# Variants of a minibinder against a DUF2513 domain-containing protein

The target was a DUF2513 domain-containing protein from Bacilli.

Target sequence: MKQLTIGESFSGFLSSLKIRNMGNMTHKEIYEYIFEDFLSDVVAYLGPYTLDRLVNEGIIDGNIYDISKSINDEIFDMINGAEWNVCSVKKSKRWNKIFDDLSKLDNLIHEKWTDEEIEYLKTM

Starting binder: PSPLIREMIRAIREADLHDPLDHARVRNLATQPLESSDPDDQSLGMILWVGYWARVKAAREARR

The predicted pose of the binder on its target:
């Protein structure tokens, strides 16, 4: 039975941080991107399975872990709430904070690791 | 495999890959093994979820 490598976990984590520009997307495309695909990334790559593995390997530190967990907690708190809609994704302060925190995580990773080191870690 | 993993496998097998209600059902079941202290449940849950979502995305692309 195949198990995810640490590199696959790190690749998924990094991919989840990169929010695409939604300016040219239709309403349906944004719904699918955020409430289907991004939510799937939150479950898989911003949850304890991935975060614990990456901390244990020293790939992320406690600060990166805590921000990642807070995004996960915030998303699950928002599910089926007043801001669980495309209009809010584009305008809400809660969503803007989530996107800002994802960008902050990406910056923290690139402060910790060079681009060359990141590519190596994805292969582990 | 544990009862959690068996339930997840069953939901994945029965899922319509285009139905968002089935996406949500599988996702809700996945959270339990992924948050378990049992490392076998965690690993299997992750593999099943990643594989399932890859199939959902592939089915979406095949309609295009």

All structures and binding changes described here were predicted by computation, and none was measured.

## Step 1: W53L

The predicted binding call for W53L was a large loss against the starting design, which served as the first reference. Binder Trp53, on helix 3, had rested against target Glu36 and Ser40 and hydrogen-bonded to Asp37. The variant could not be placed reliably on the target. Leucine lacks both the broad ring and the hydrogen-bond donor, which probably accounted for the loss.

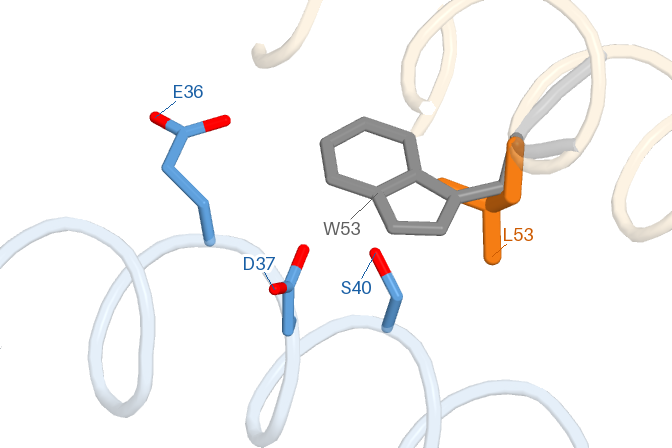
W53L laid onto the reference pose, with the old side chain gray, the new one orange and target Glu36, Asp37 and Ser40 blue. The close-ups each come from a single predicted structure, whose polar contacts are dashed; only those that persist from model to model count as bonds in the text.

## Step 2: W49F/W53M

For W49F/W53M, the model predicted impaired binding. Binder Trp49 had covered target Ser40, Val43 and Ala44, next to the patch under binder Trp53, and with both replaced no dependable complex emerged. Step 1 made the loss of Trp53 a plausible cause, although this pair fared less badly than W53L.

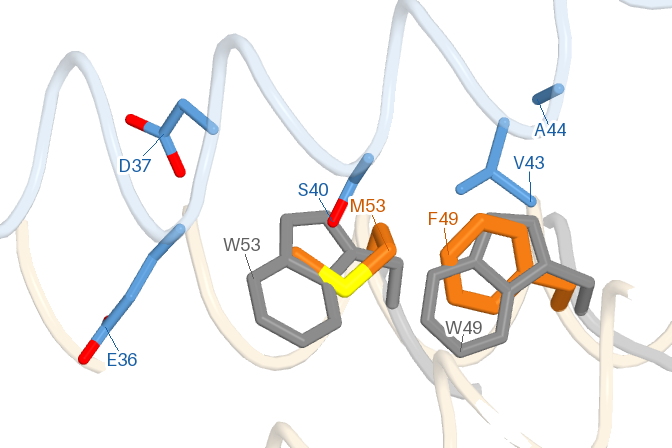
W49F/W53M beside target Glu36, Asp37, Ser40, Val43 and Ala44.

## Step 3: Q42R/R60M

With Q42R/R60M, the binder was predicted to hold the target far less firmly. Binder Gln42 had only grazed target Tyr49, whereas binder Arg60 had formed salt bridges with target Glu32 and Asp37. The variant's placement was uncertain. Removing a positive charge from this acidic patch seemed the likelier cause, though neither mutation was tested alone.

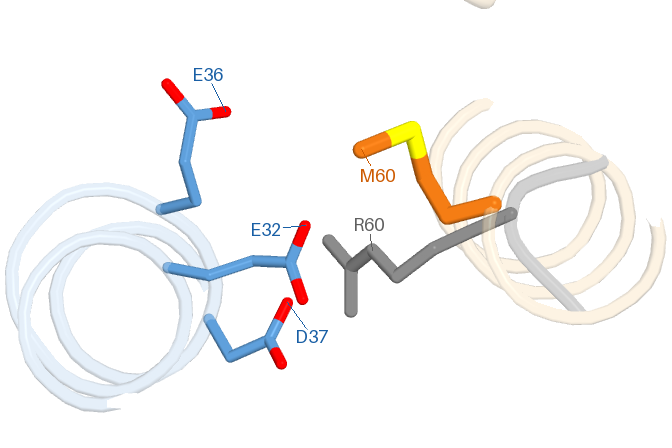
R60M laid onto the reference pose, near target Glu32, Glu36 and Asp37.

## Step 4: P20Y/K57R

With P20Y/K57R installed, the design was expected to be a roughly equivalent binder, and it was not kept. Binder Tyr20 found no lasting contact, while Arg57 formed salt bridges with target Asp37 and Asp41. Among other changes, binder His23 lost its hydrogen bond to target Glu36, so gains and losses may have cancelled.

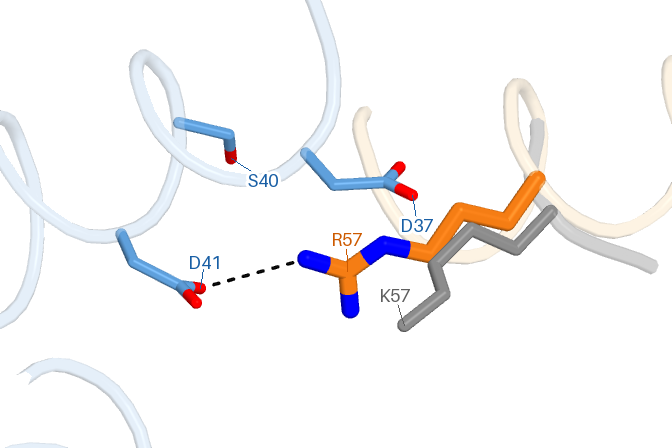
K57R with target Asp37, Ser40 and Asp41.

## Step 5: H23V

The computed call for H23V was a large loss of binding. Binder His23, on helix 2, had leaned on target Glu36 and hydrogen-bonded to it. The valine variant had no trustworthy bound arrangement, suggesting that a short, nonpolar side chain was a poor partner for that carboxylate.

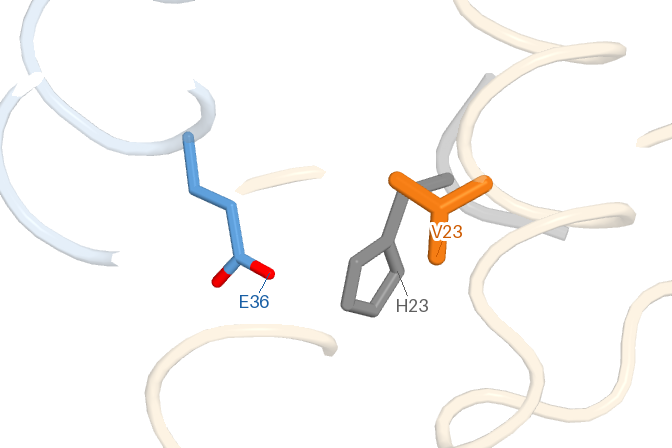
H23V next to target Glu36.

## Step 6: E35R/W49F

The model predicted greatly improved binding for E35R/W49F, which became the reference. Binder Glu35 had merely brushed target Pro48, but Arg35 hydrogen-bonded to target Asn72 and lay against Phe76. Binder Phe49 kept the tryptophan's contacts with target Ser40, Val43 and Ala44.

Binder Arg27 also gained hydrogen bonds to target Ser40 and the Glu36 backbone, and binder Thr31 reached target Val43. Arginine's reach, a closer fit around the smaller ring, or both may have helped.

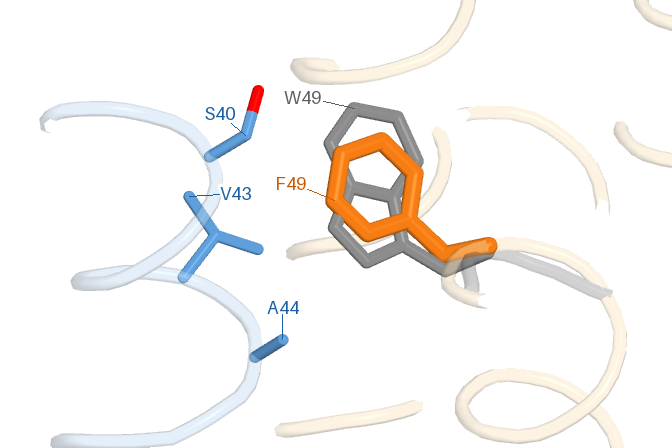
W49F against target Ser40, Val43 and Ala44.

## Step 7: P20K/S43Y

With P20K/S43Y, the modelled hold on the target was much weaker than the new reference's. Binder Pro20 had only skimmed target Glu36, and binder Ser43 had sat lightly by target Met1, Lys2, Gln3 and Tyr49. Tyrosine may have been too bulky for that space, but there was no reliable complex to confirm it.

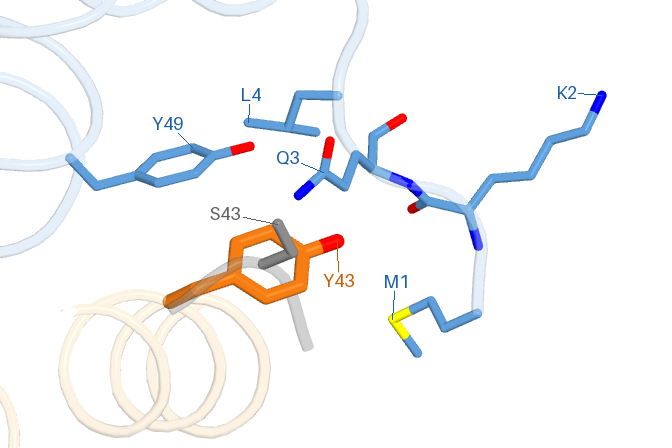
S43Y among target Met1, Lys2, Gln3, Leu4 and Tyr49.

## Step 8: L44N/M46A

Carrying L44N/M46A, the design was predicted to be a far inferior binder. Binder Asn44 still met target Met1, as leucine had. Binder Met46, however, had nestled among target Leu4, Ala44, Tyr45 and Tyr49, of which alanine reached only Tyr49. Leaving this hydrophobic pocket underfilled was the more likely source of the loss.

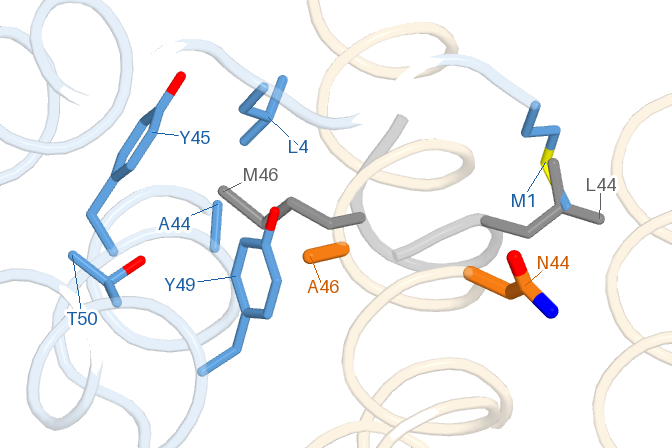
L44N/M46A with target Met1, Leu4, Ala44, Tyr45 and Tyr49.

## Step 9: R27M/V50I

For R27M/V50I, the predicted call was a steep loss of binding. Binder Arg27 had formed a salt bridge with target Glu36, hydrogen-bonded to its backbone and to Ser40, and stretched across Leu39 and Val43. Binder Val50 had made only glancing contacts. The variant could not be positioned with confidence, plausibly because methionine offers arginine's nonpolar length without its polar tip, though V50I may have contributed.

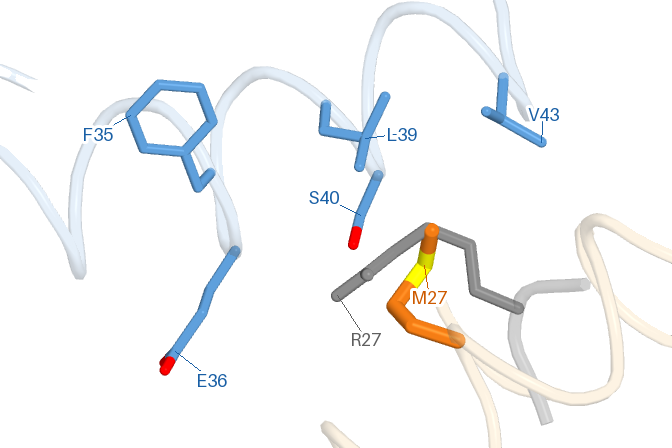
R27M near target Glu36, Leu39, Ser40 and Val43.

## Step 10: H23R/L34K

Modelling of H23R/L34K indicated severely impaired binding. Binder Arg23 made a salt bridge with target Glu36, but binder Lys34 lost the contact that leucine had made with target Val43. The binder shifted, and its Arg27 gave up the hydrogen bonds to target Ser40 and the Glu36 backbone. The new charge pair apparently could not offset this disturbance, which either mutation might have caused.

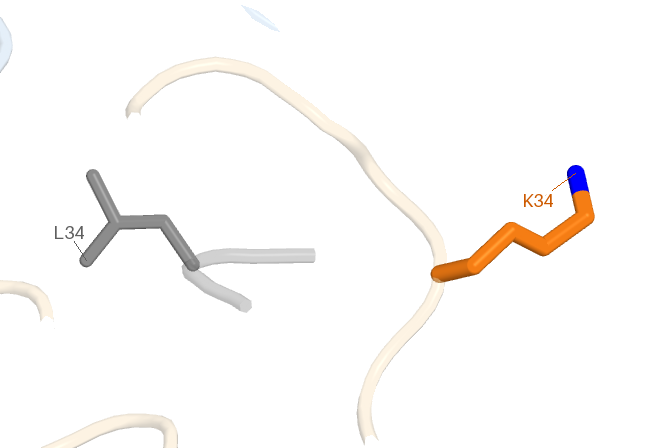
L34K with the old binder laid onto the new pose and no target residue near enough to draw.

## Step 11: D40W/W53Y

With D40W/W53Y, the binder was computed to grip the target far less firmly. Binder Trp40 touched target Met1, as aspartate had, and binder Tyr53 still covered target Glu36 and Ser40 and hydrogen-bonded to Asp37. These local contacts did not explain the loss. Helix 2 may have loosened, since its Leu34 and Arg35 parted from target Val43 and Phe76, respectively.

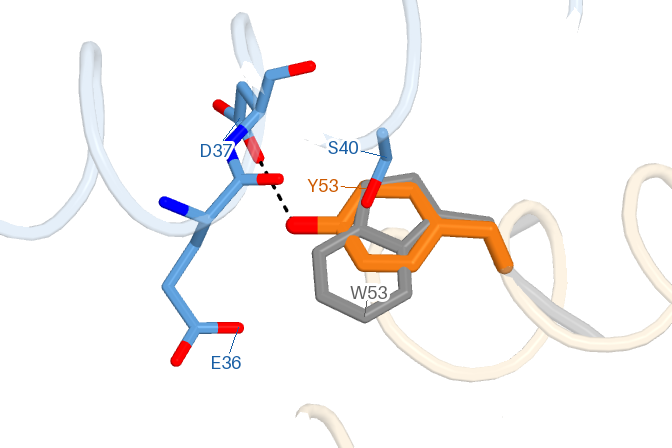
W53Y beside target Glu36, Asp37 and Ser40.

## Step 12: I47V/F49Y

With I47V/F49Y in place, an inferior binder was predicted. Binder Val47 kept target Gln3 and Leu4 but no longer reached Lys2. The binder's new Tyr49 hydrogen-bonded to target Ser40 while losing Val43 and Ala44. The added hydrogen bond seemed a poor trade for the packing lost at the two positions.

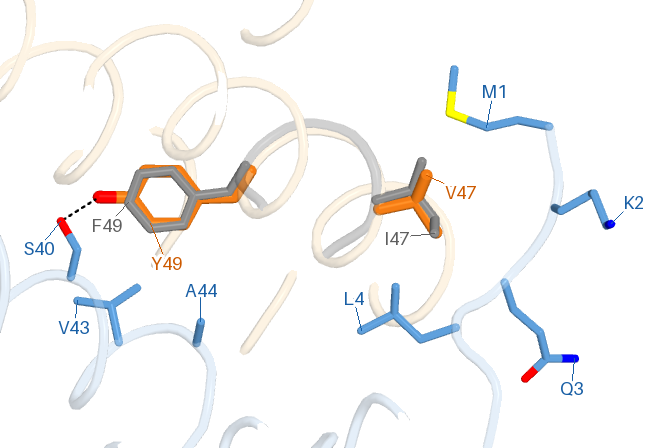
I47V/F49Y with target Lys2, Gln3, Leu4, Ser40, Val43 and Ala44.

## Step 13: M46L

The computed binding call for M46L was essentially no change, and the reference stayed. Binder Leu46 retained target Leu4, Ala44 and Tyr49 but not Tyr45. Other contacts came and went, with binder Gln42 settling against target Tyr49. Leucine appeared to fill the pocket about as well as methionine.

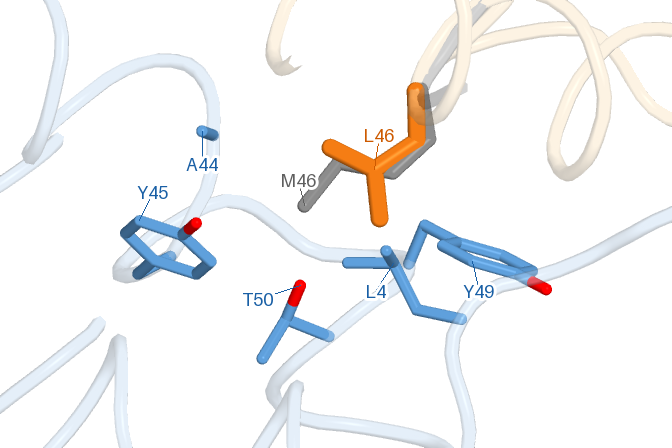
M46L among target Leu4, Ala44, Tyr45 and Tyr49.

## Step 14: R27F

The model's prediction for R27F was sharply impaired binding. Binder Phe27 kept target Leu39 and Val43 and added Ile79, but arginine's polar links to target Glu36 and Ser40 vanished. Binder His23 also lost its hydrogen bond to target Glu36. This single mutation supported the inference from step 9 that nonpolar contact alone was not enough here.

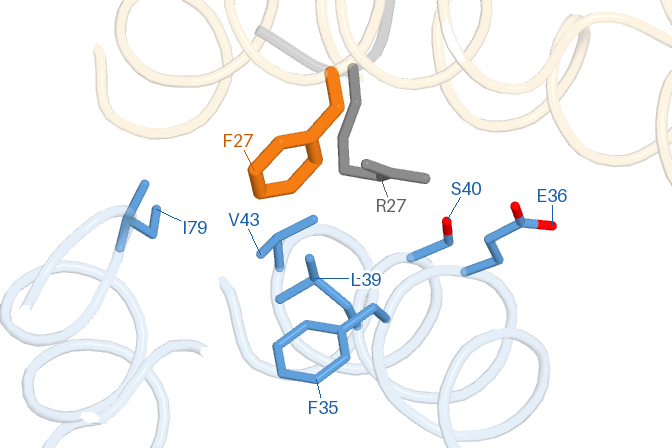
R27F near target Glu36, Leu39, Ser40, Val43 and Ile79.

## Step 15: L44D

With L44D, the binder was predicted to hold the target more firmly, and this variant became the reference. Binder Asp44 stayed against target Met1, which gained binder Ile47 and Leu48 as neighbours and lost binder Asp40. A negative charge might suit the target's amino terminus, but no salt bridge appeared, so the contacts left the cause uncertain.

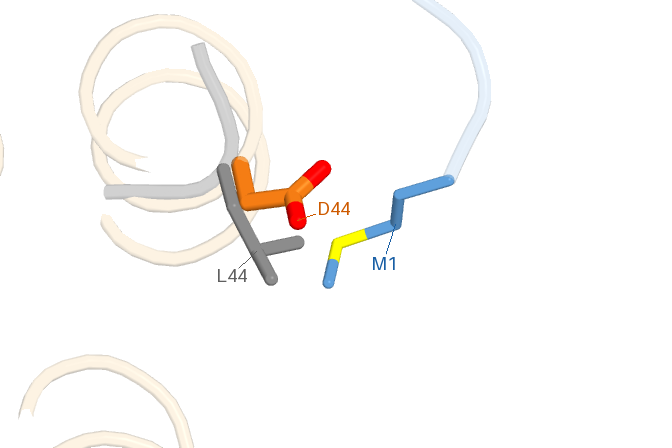
L44D next to target Met1.

## Step 16: M46I

With M46I installed, the design was expected to bind far worse than the updated reference. Binder Ile46 met the same target residues as methionine: Leu4, Ala44, Tyr45 and Tyr49. Farther away, binder Arg27 lost its salt bridge to target Glu36 and its hydrogen bond to Ser40, and bonded to target Asn80. Isoleucine branches close to the backbone, which may have altered how the binder sat.

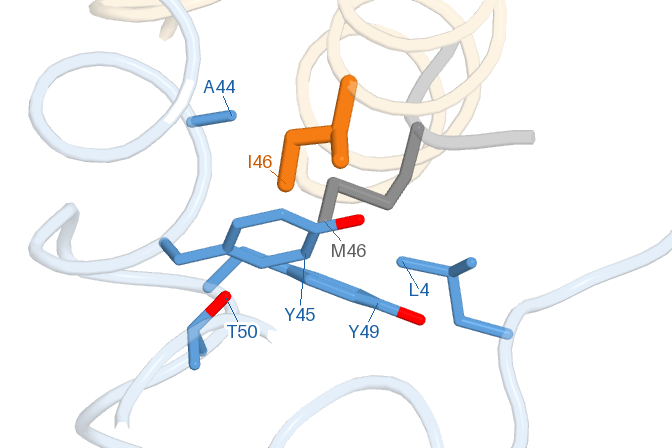
M46I among target Leu4, Ala44, Tyr45 and Tyr49.

## Step 17: M46A/I47S

The predicted call for M46A/I47S was a large loss of binding. Binder Met46 had occupied the hydrophobic pocket, and binder Ile47 had run along target Met1 through Leu4. With both shortened, the model found no convincing placement. As in step 8, too little nonpolar bulk was the probable reason.

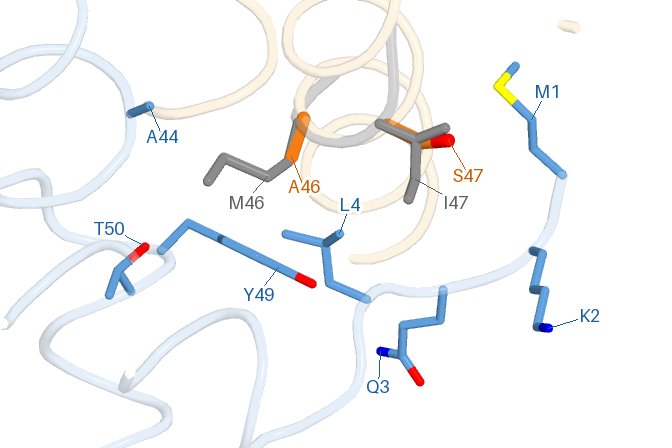
M46A/I47S laid onto the reference pose, near target Met1 through Leu4, Ala44 and Tyr49.

## Step 18: S43F/R60H

For S43F/R60H, the modelled result was heavily impaired binding. Binder Phe43 pressed against target Lys2, Gln3, Leu4 and Tyr49, while binder His60 lacked arginine's salt bridges to target Glu32 and Asp37. The binder moved, and its His23 and Arg27 lost polar links to target Glu36. Crowding at position 43, lost charge at position 60, or both could have been responsible.

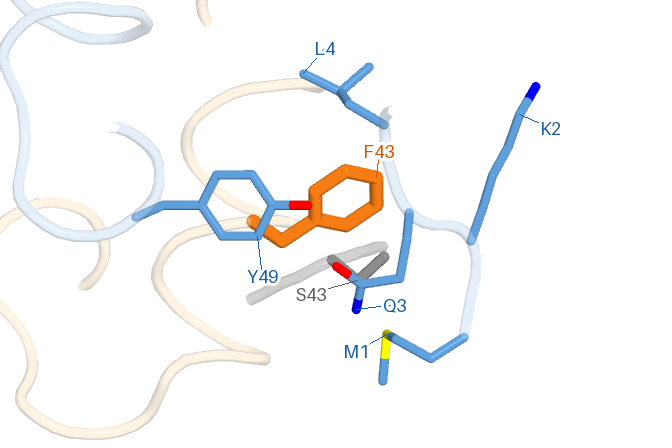
S43F among target Met1, Lys2, Gln3, Leu4 and Tyr49.

## Step 19: P33A/M46L

With P33A/M46L, the predicted hold on the target was firmer, and both mutations were kept. Binder position 33 had no lasting target contact before or after, and binder Leu46 again met target Leu4, Ala44 and Tyr49. Binder Ile47 and Phe49 lost some packing, so the contacts did not explain the gain. Because M46L alone had been neutral on an earlier reference, replacing a proline in helix 2 with helix-favoring alanine may have helped, but P33A was never tested alone.

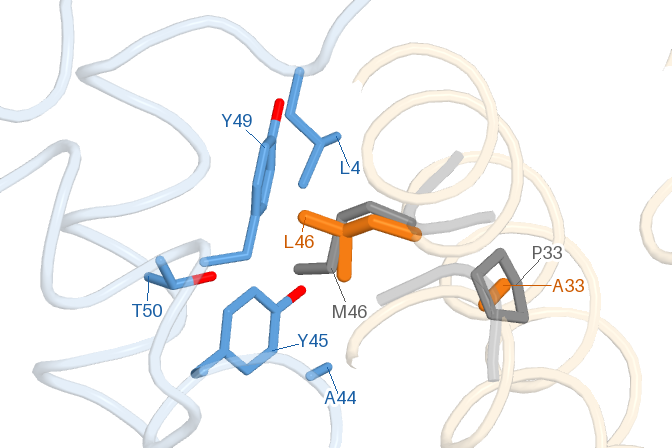
P33A/M46L with target Leu4, Ala44, Tyr45 and Tyr49.

## What this target wants from a binder

The best design carried P33A/E35R/L44D/M46L/W49F and was predicted to bind far better than the start.

Final binder: PSPLIREMIRAIREADLHDPLDHARVRNLATQALRSSDPDDQSDGLILFVGYWARVKAAREARR

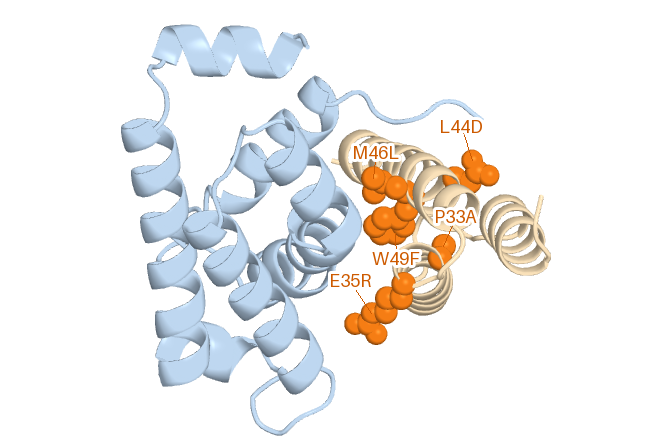
The final complex, with the target pale blue, the binder pale orange and the side chains that differ from the start as orange spheres.

The predictions favored hydrogen-bond donors and positive charges facing the target's acidic Glu32, Glu36 and Asp37. Binder His23, Arg27, Trp53 and Arg60 supplied them, and every variant that replaced one fared worse. Single mutations supported this for the first three, while Arg60 was changed only in pairs.

At the target's pocket of Leu4, Ala44 and Tyr49, the predictions favored leucine or methionine at binder position 46. The best design also placed nonpolar Leu34, Ile47 and Phe49 against the target. Aspartate was preferred to leucine at binder position 44, beside target Met1, whereas binder Arg35, Phe49 and Ala33 were favored only as members of pairs.

The predictions argued against nonpolar replacements for binder His23, Arg27 or Trp53, and against isoleucine at position 46. With less certainty, because other mutations accompanied them, they also disfavored alanine at binder position 46, aromatic rings at 43, lysine at 34, smaller side chains at 47 and tyrosine at 49 or 53.